# Reviewing a minibinder against a Maricaulis DUF1579 protein

The binder covers a stretch of β-strands and neighboring loops on a DUF1579 family protein from Maricaulis sp., a surface where aromatic and aliphatic side chains lie among polar and acidic ones.

Target sequence: MTATRNDQKSLKSDLAEQGPSTHDVAGNWTAAIETMQGDGNWELAGEELVSIRYLLGGRALREDPAEYPINVFRLESTIQYDQNRDIYRLVAIDDTWGNMDIYEGGWTEANVLSLNNLRSDTSFENADGSSLHFRLTTRIEGPDSHVYQVDMSQGHGDSWRPYQRITRTRYGIENSPQ

Starting binder, a helical design of 69 residues: MYDPKDMKEAIEKLRKAKTEEEKKKLIKDFVKKSGKKQFASVDILIIAKAGNITFDEAEEIILEGIREQ

Modelled complex:
Amino acid sequence: MTATRNDQKSLKSDLAEQGPSTHDVAGNWTAAIETMQGDGNWELAGEELVSIRYLLGGRALREDPAEYPINVFRLESTIQYDQNRDIYRLVAIDDTWGNMDIYEGGWTEANVLSLNNLRSDTSFENADGSSLHFRLTTRIEGPDSHVYQVDMSQGHGDSWRPYQRITRTRYGIENSPQ
Amino acid sequence: MYDPKDMKEAIEKLRKAKTEEEKKKLIKDFVKKSGKKQFASVDILIIAKAGNITFDEAEEIILEGIREQ
Repeated sequence: MTATRNDQKSLKSDLAEQGPSTHDVAGNWTAAIETMQGDGNWELAGEELVSIRYLLGGRALREDPAEYPINVFRLESTIQYDQNRDIYRLVAIDDTWGNMDIYEGGWTEANVLSLNNLRSDTSFENADGSSLHFRLTTRIEGPDSHVYQVDMSQGHGDSWRPYQRITRTRYGIENSPQ
Repeated sequence: MYDPKDMKEAIEKLRKAKTEEEKKKLIKDFVKKSGKKQFASVDILIIAKAGNITFDEAEEIILEGIREQ
């Protein structure tokens, strides 16, 4: 049962060894961003270039803000495996809303990492004090492809509806003087 | 898809708005300028946060703006 496996060497090793894919997600990616529309269809909003890199000798992964974002705000995130609690934690911060959004979770399938902010309750608070919650799901499709989906809940995780879907394809340095 | 510059401008104005009437007008102006007949949940959330109103309130105002097109 993959959910009970506990390899505690490093975040880099843990991420690669815990899924059906042994490929890490560090690198440079083209990200095709789709948003869920009111009619139930995905609409392509645009594409971004994304860089994901190791920090702290492989203990953390950071996604840098997009250089040319299609969104109206810039966001960065960092994820780390907490060995003492056997849980992944991701913090997301942005240049607009002024909050630190904390996600927690783990592998739900050998190639699927699922995180949510239900326990931390740190994402969006409506003006009436009620909360919206988010679930971040990374499905690793292979060494050069993964799908990152964001789902939203208005019922504290009783149900999730699609919010954003981001298909990432690895790229090299284009037009290198090779 | 709306012009990202128009959304950014709307966000900046919404943060400064003092009354619900100002917020309504700003959101409807953005909706009408966009020409869009529907909006994604992510767009509604951005507007709600900027205007310090609930998601449902922002959605209602956006729908009103669409009907007034």

All structures and binding changes here are computed predictions, not laboratory measurements.

## L45→W + A50→M

In binder helix 3, L45 rests against target F124, F134 and Y163, while A50 grazes target W97. Where both replacements are made, predicted affinity is preserved, and the start remains the working design. M50 settles onto target W97, and W45 trades target F134 for N126 and L132, so gains and losses may cancel.

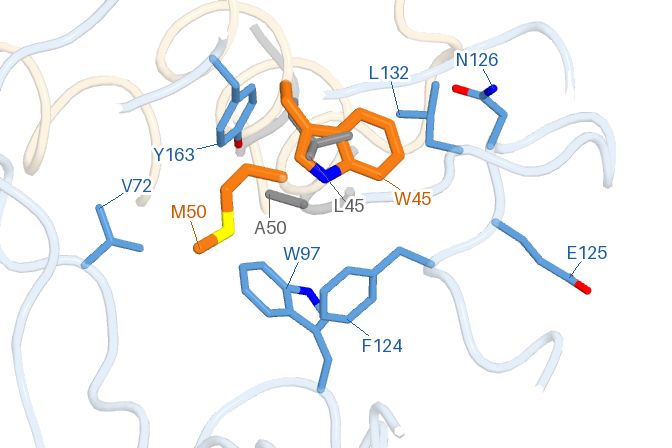
L45→W + A50→M near target W97, F124 and Y163, with old side chains gray, new ones orange and target residues blue. Only one of the repeated predictions is pictured each time, with dashes for its possible hydrogen bonds; the description keeps to bonds found in a majority of the models.

## R15→P + A48→E

R15 in binder helix 1 hydrogen-bonds to the backbone of target T96; A48 in helix 3 has no steady contact. With these replacements, the binder is predicted to bind far less avidly, and they are dropped. No reliable bound arrangement emerges. Proline may disrupt the helix, or glutamate may suit the nearby hydrophobic surface poorly.

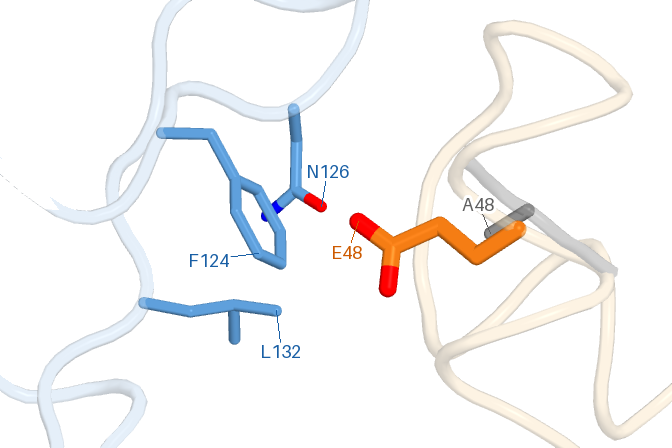
A48→E beside target F124, N126 and L132.

## I11→V

I11 in binder helix 1 only brushes target V72. Binding-wise, the I11→V variant is modelled as unchanged, and it is not kept. Valine makes no steady contact, suggesting that this light touch contributes little.

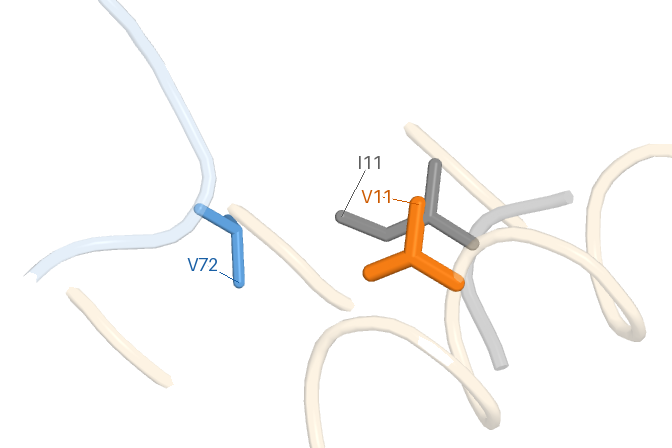
I11→V beside target V72.

## A40→S + S41→L

Binder loop residue A40 skims target T35, M36 and Q37. S41, in binder helix 3, hydrogen-bonds to target R161 and touches Y163. It seems that this pair favors predicted binding, and both enter the working design.

L41 lies against target M36, R161 and Y163, and new backbone hydrogen bonds join binder L41 and F39 to target M36 and G38, respectively. S40 stays in light contact. Added packing and backbone pairing plausibly help, though neither replacement is tested alone.

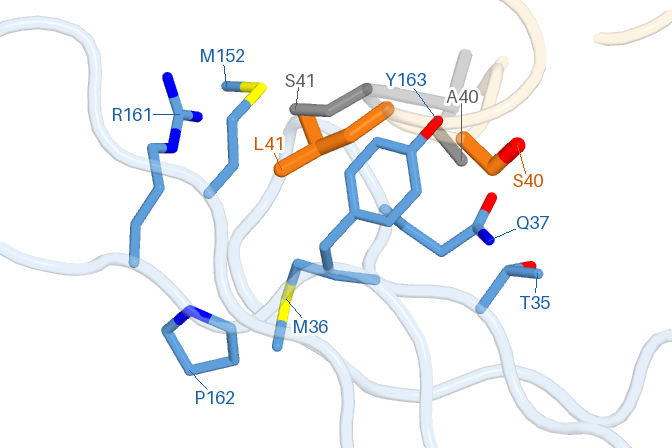
A40→S + S41→L among target T35, M36, Q37, R161 and Y163.

## L45→K + A50→V

Binder L45 sits on target F124, F134 and Y163, and binder A50 now meets target W97. Where these replacements are made, computed affinity holds steady, and neither is adopted. The binder takes a different pose, with V50 disengaged and K45 lying along target W97, F124 and F134 to form a salt bridge with D101. Lysine's long hydrocarbon stem may partly stand in for leucine.

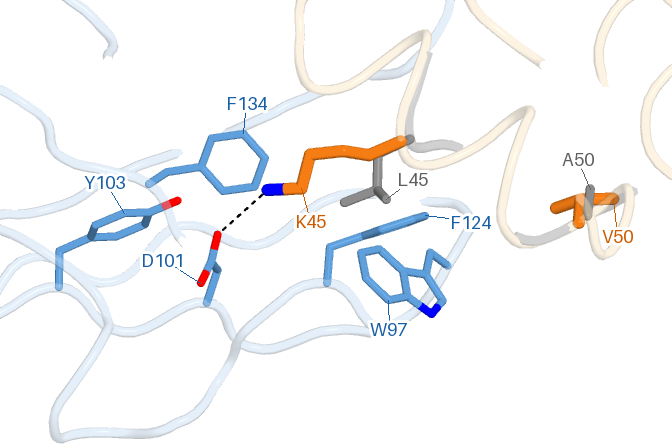
L45→K + A50→V near target W97, D101, F124 and F134, with the old binder laid onto the new pose.

## F39→M

Binder loop residue F39 shares a backbone hydrogen bond with target G38. With F39→M, the binder is expected to bind more avidly, and methionine is carried forward. The backbone bond persists, and binder I11 gains contact with target W97. The local contacts do not explain the improvement, which may be indirect.

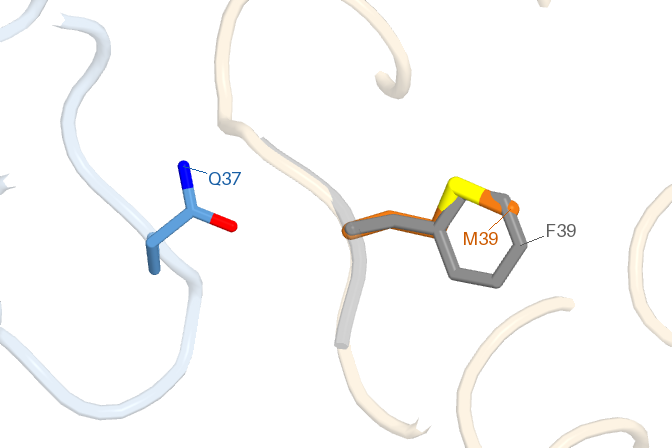
F39→M beside target Q37.

## L41→D

Binder L41 contacts target M36, R161 and Y163. In predicted binding, the L41→D variant is essentially unchanged, so leucine stays. Aspartate keeps the backbone bond to target M36 and the contact with Y163, and forms a salt bridge with R161. That charge pair may offset lost packing.

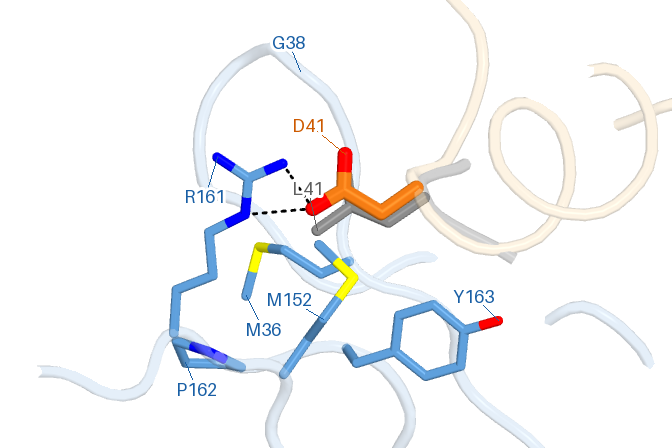
L41→D among target M36, R161 and Y163.

## E59→L

E59 in binder helix 4 just reaches target R161. E59→L appears unfavorable to modelled binding and is set aside. Leucine meets target Y163 in a different pose. Losing a negative charge near the arginine may matter, but the rearrangement obscures the cause.

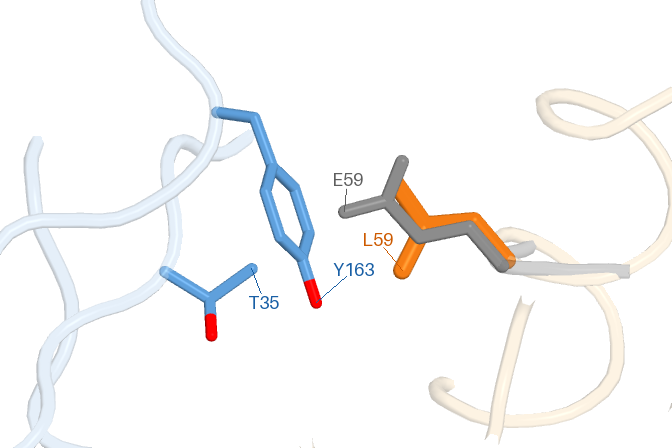
E59→L near target T35 and Y163, with the old binder laid onto the new pose.

## M1→R + I53→R

Both sit in binder loops: M1 touches target A45, and I53 grazes target F124, N126 and A127. Where both become arginine, predicted affinity is maintained, and the working design stands. R1 hydrogen-bonds to the backbones of target A45 and I70, while R53 remains peripheral. Binder I11 and A50 lose contact with target W97, perhaps cancelling any gain.

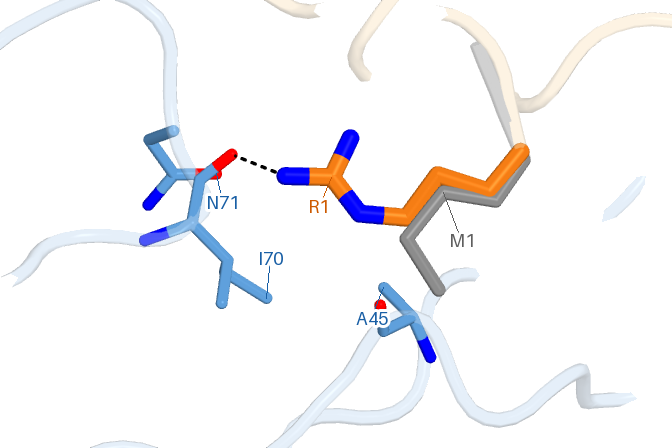
M1→R near target A45, I70 and N71.

## V42→N

V42 in binder helix 3 leans on target T35 and Y163. With V42→N, the binder is predicted to bind much as before, and valine is retained. Asparagine both touches and hydrogen-bonds to target Y163, which may compensate for losing T35.

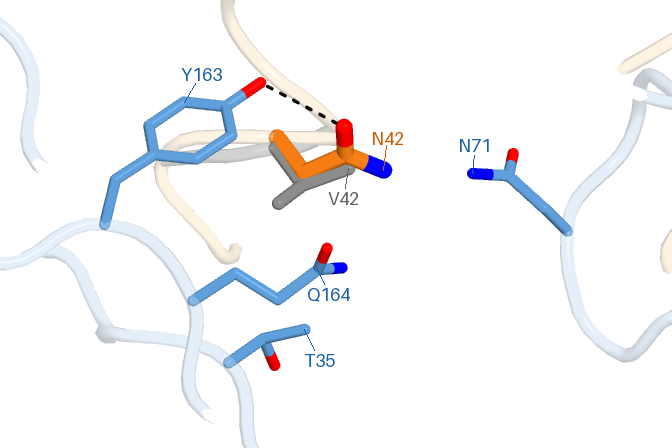
V42→N among target T35, N71, Y163 and Q164.

## K8→D + E59→D

K8 in binder helix 1 rests on target V72, while binder E59 brushes target R161. Binding-wise, this variant is severely impaired in the prediction and is discarded. The pose shifts, D8 finds no steady partner, and D59 only skims target Y163. Binder I11 and R15 also lose their contacts, suggesting that helix 1 loosens, although either replacement could be responsible.

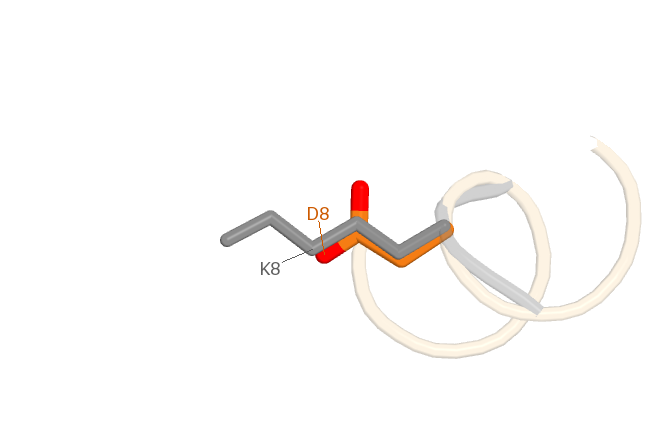
K8→D with the old binder laid onto the new pose and no target residue close enough to draw.

## K36→H

Binder loop residue K36 forms a salt bridge with target E43. It seems that K36→H weakens predicted binding, so lysine remains. Histidine has no steady contact, and the binder also loses contacts with target T96 and W97. Shorter and mostly neutral, histidine probably cannot sustain the charge pair.

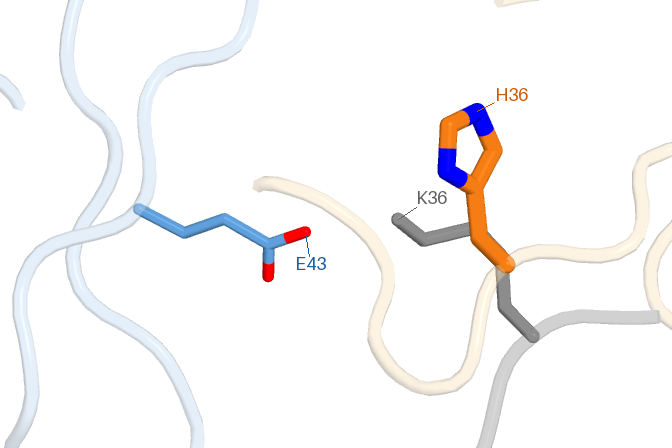
K36→H beside target E43.

## P4→L

P4, early in binder helix 1, lightly touches target I70 and V72. Where P4→L is made, predicted affinity climbs, and leucine joins the working design.

The pose shifts: binder L4 and M7 meet target F73, while binder Y2 touches target V72 and hydrogen-bonds to the backbone of N71. Binder K8 and I11 give up earlier contacts. Leucine's greater hydrophobic reach plausibly helps the helix cover the aromatic ring of target F73.

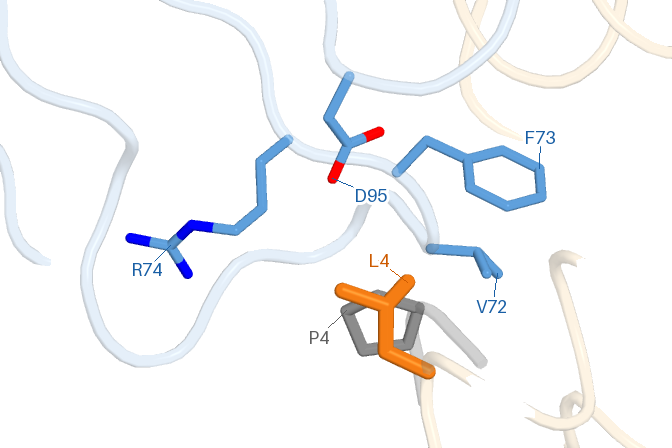
P4→L near target V72, F73, R74 and D95, with the old binder laid onto the new pose.

## Q38→N

Binder loop residue Q38 hydrogen-bonds to target T35 and the backbone of L44, and touches A45. With Q38→N, the modelled binder may well bind just as before, and glutamine stays. Asparagine bonds to the backbone of target A45 instead, so the shorter amide seems to find an adequate substitute.

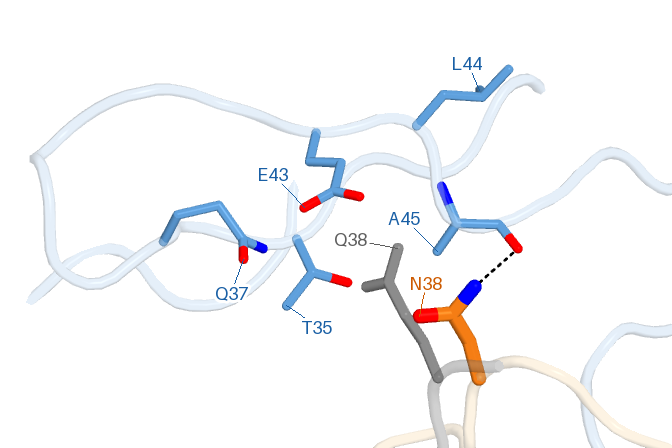
Q38→N among target T35, L44 and A45.

## L41→H

In the current pose, binder L41 nestles against target F134 and Y163. In computed binding, the L41→H variant is greatly impaired, and it is rejected. Histidine keeps both partners and adds target V150, but binder S40 and V42 lose target N71. Burying a polar ring among hydrophobic residues may be costly. Aspartate was tolerated here, but in an earlier pose where it could pair with target R161.

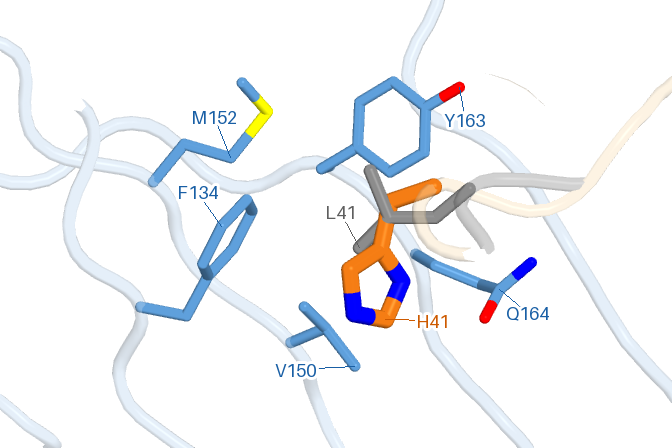
L41→H among target F134, V150, M152 and Y163.

## D43→L + I46→L

In binder helix 3, D43 touches target N71 and V72 and hydrogen-bonds to the backbones of V72 and F73. Binder I46 fits against target F73, T96 and W97. The pair appears strongly unfavorable to predicted binding and is not kept.

The pose shifts, L43 disengages, L46 retains only target W97, and binder Y2 and L4 lose their hold on the target loop. A leucine side chain cannot make aspartate's hydrogen bonds, a likely cost, though altered branching at binder position 46 may also contribute.

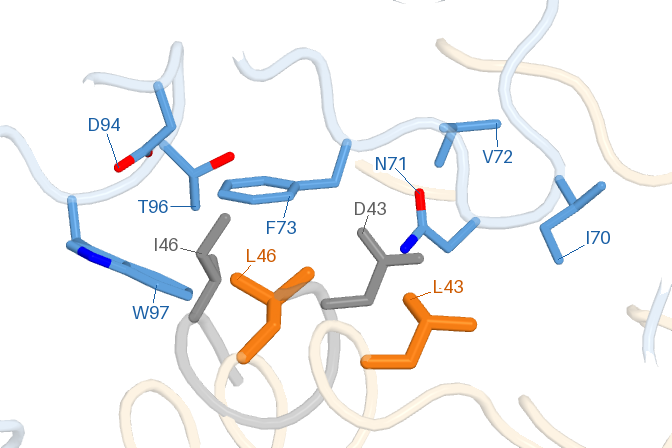
D43→L + I46→L near target N71, V72, F73, T96 and W97.

## The resulting design and what the target favors

The best design overall carries P4→L + F39→M + A40→S + S41→L. It is predicted to bind far better than the start, with a confidently modelled interface.

Final sequence: MYDLKDMKEAIEKLRKAKTEEEKKKLIKDFVKKSGKKQMSLVDILIIAKAGNITFDEAEEIILEGIREQ

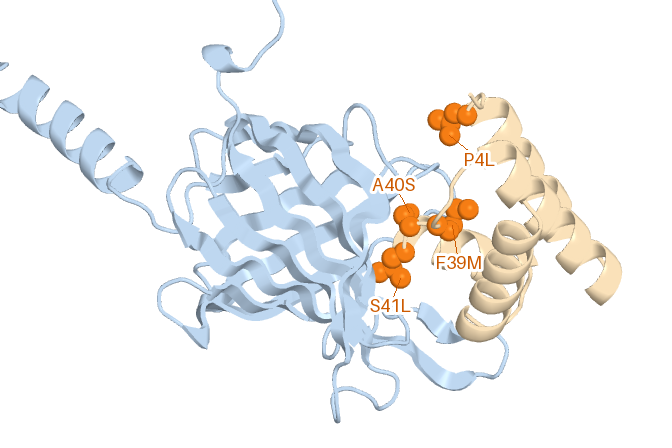
The final complex, with the target pale blue, the binder pale orange and side chains that differ from the start as orange spheres.

The predictions favor hydrophobic cover over two patches. Binder L4, M7, I11, F30 and I46 gather around target F73, while binder L41, L45 and F55 cover the strand surface bearing target F124, F134 and Y163. Methionine is favored over phenylalanine at binder position 39, for unclear reasons.

Polar side chains complete the interface. Binder D43, R15 and K36 bond to the target's loop backbone, binder K8 pairs with target D95, and binder E59 bonds to target Y163. Binder positions 1, 11, 38, 42, 45, 50 and 53 tolerate the replacements tried, without predicted benefit.

The predictions argue against histidine at binder positions 36 and 41, leucine at 59, and the pairs R15→P + A48→E, K8→D + E59→D and D43→L + I46→L. Overall, they favor aliphatic side chains against the target's aromatic rings, with the binder's surrounding charged residues left in place.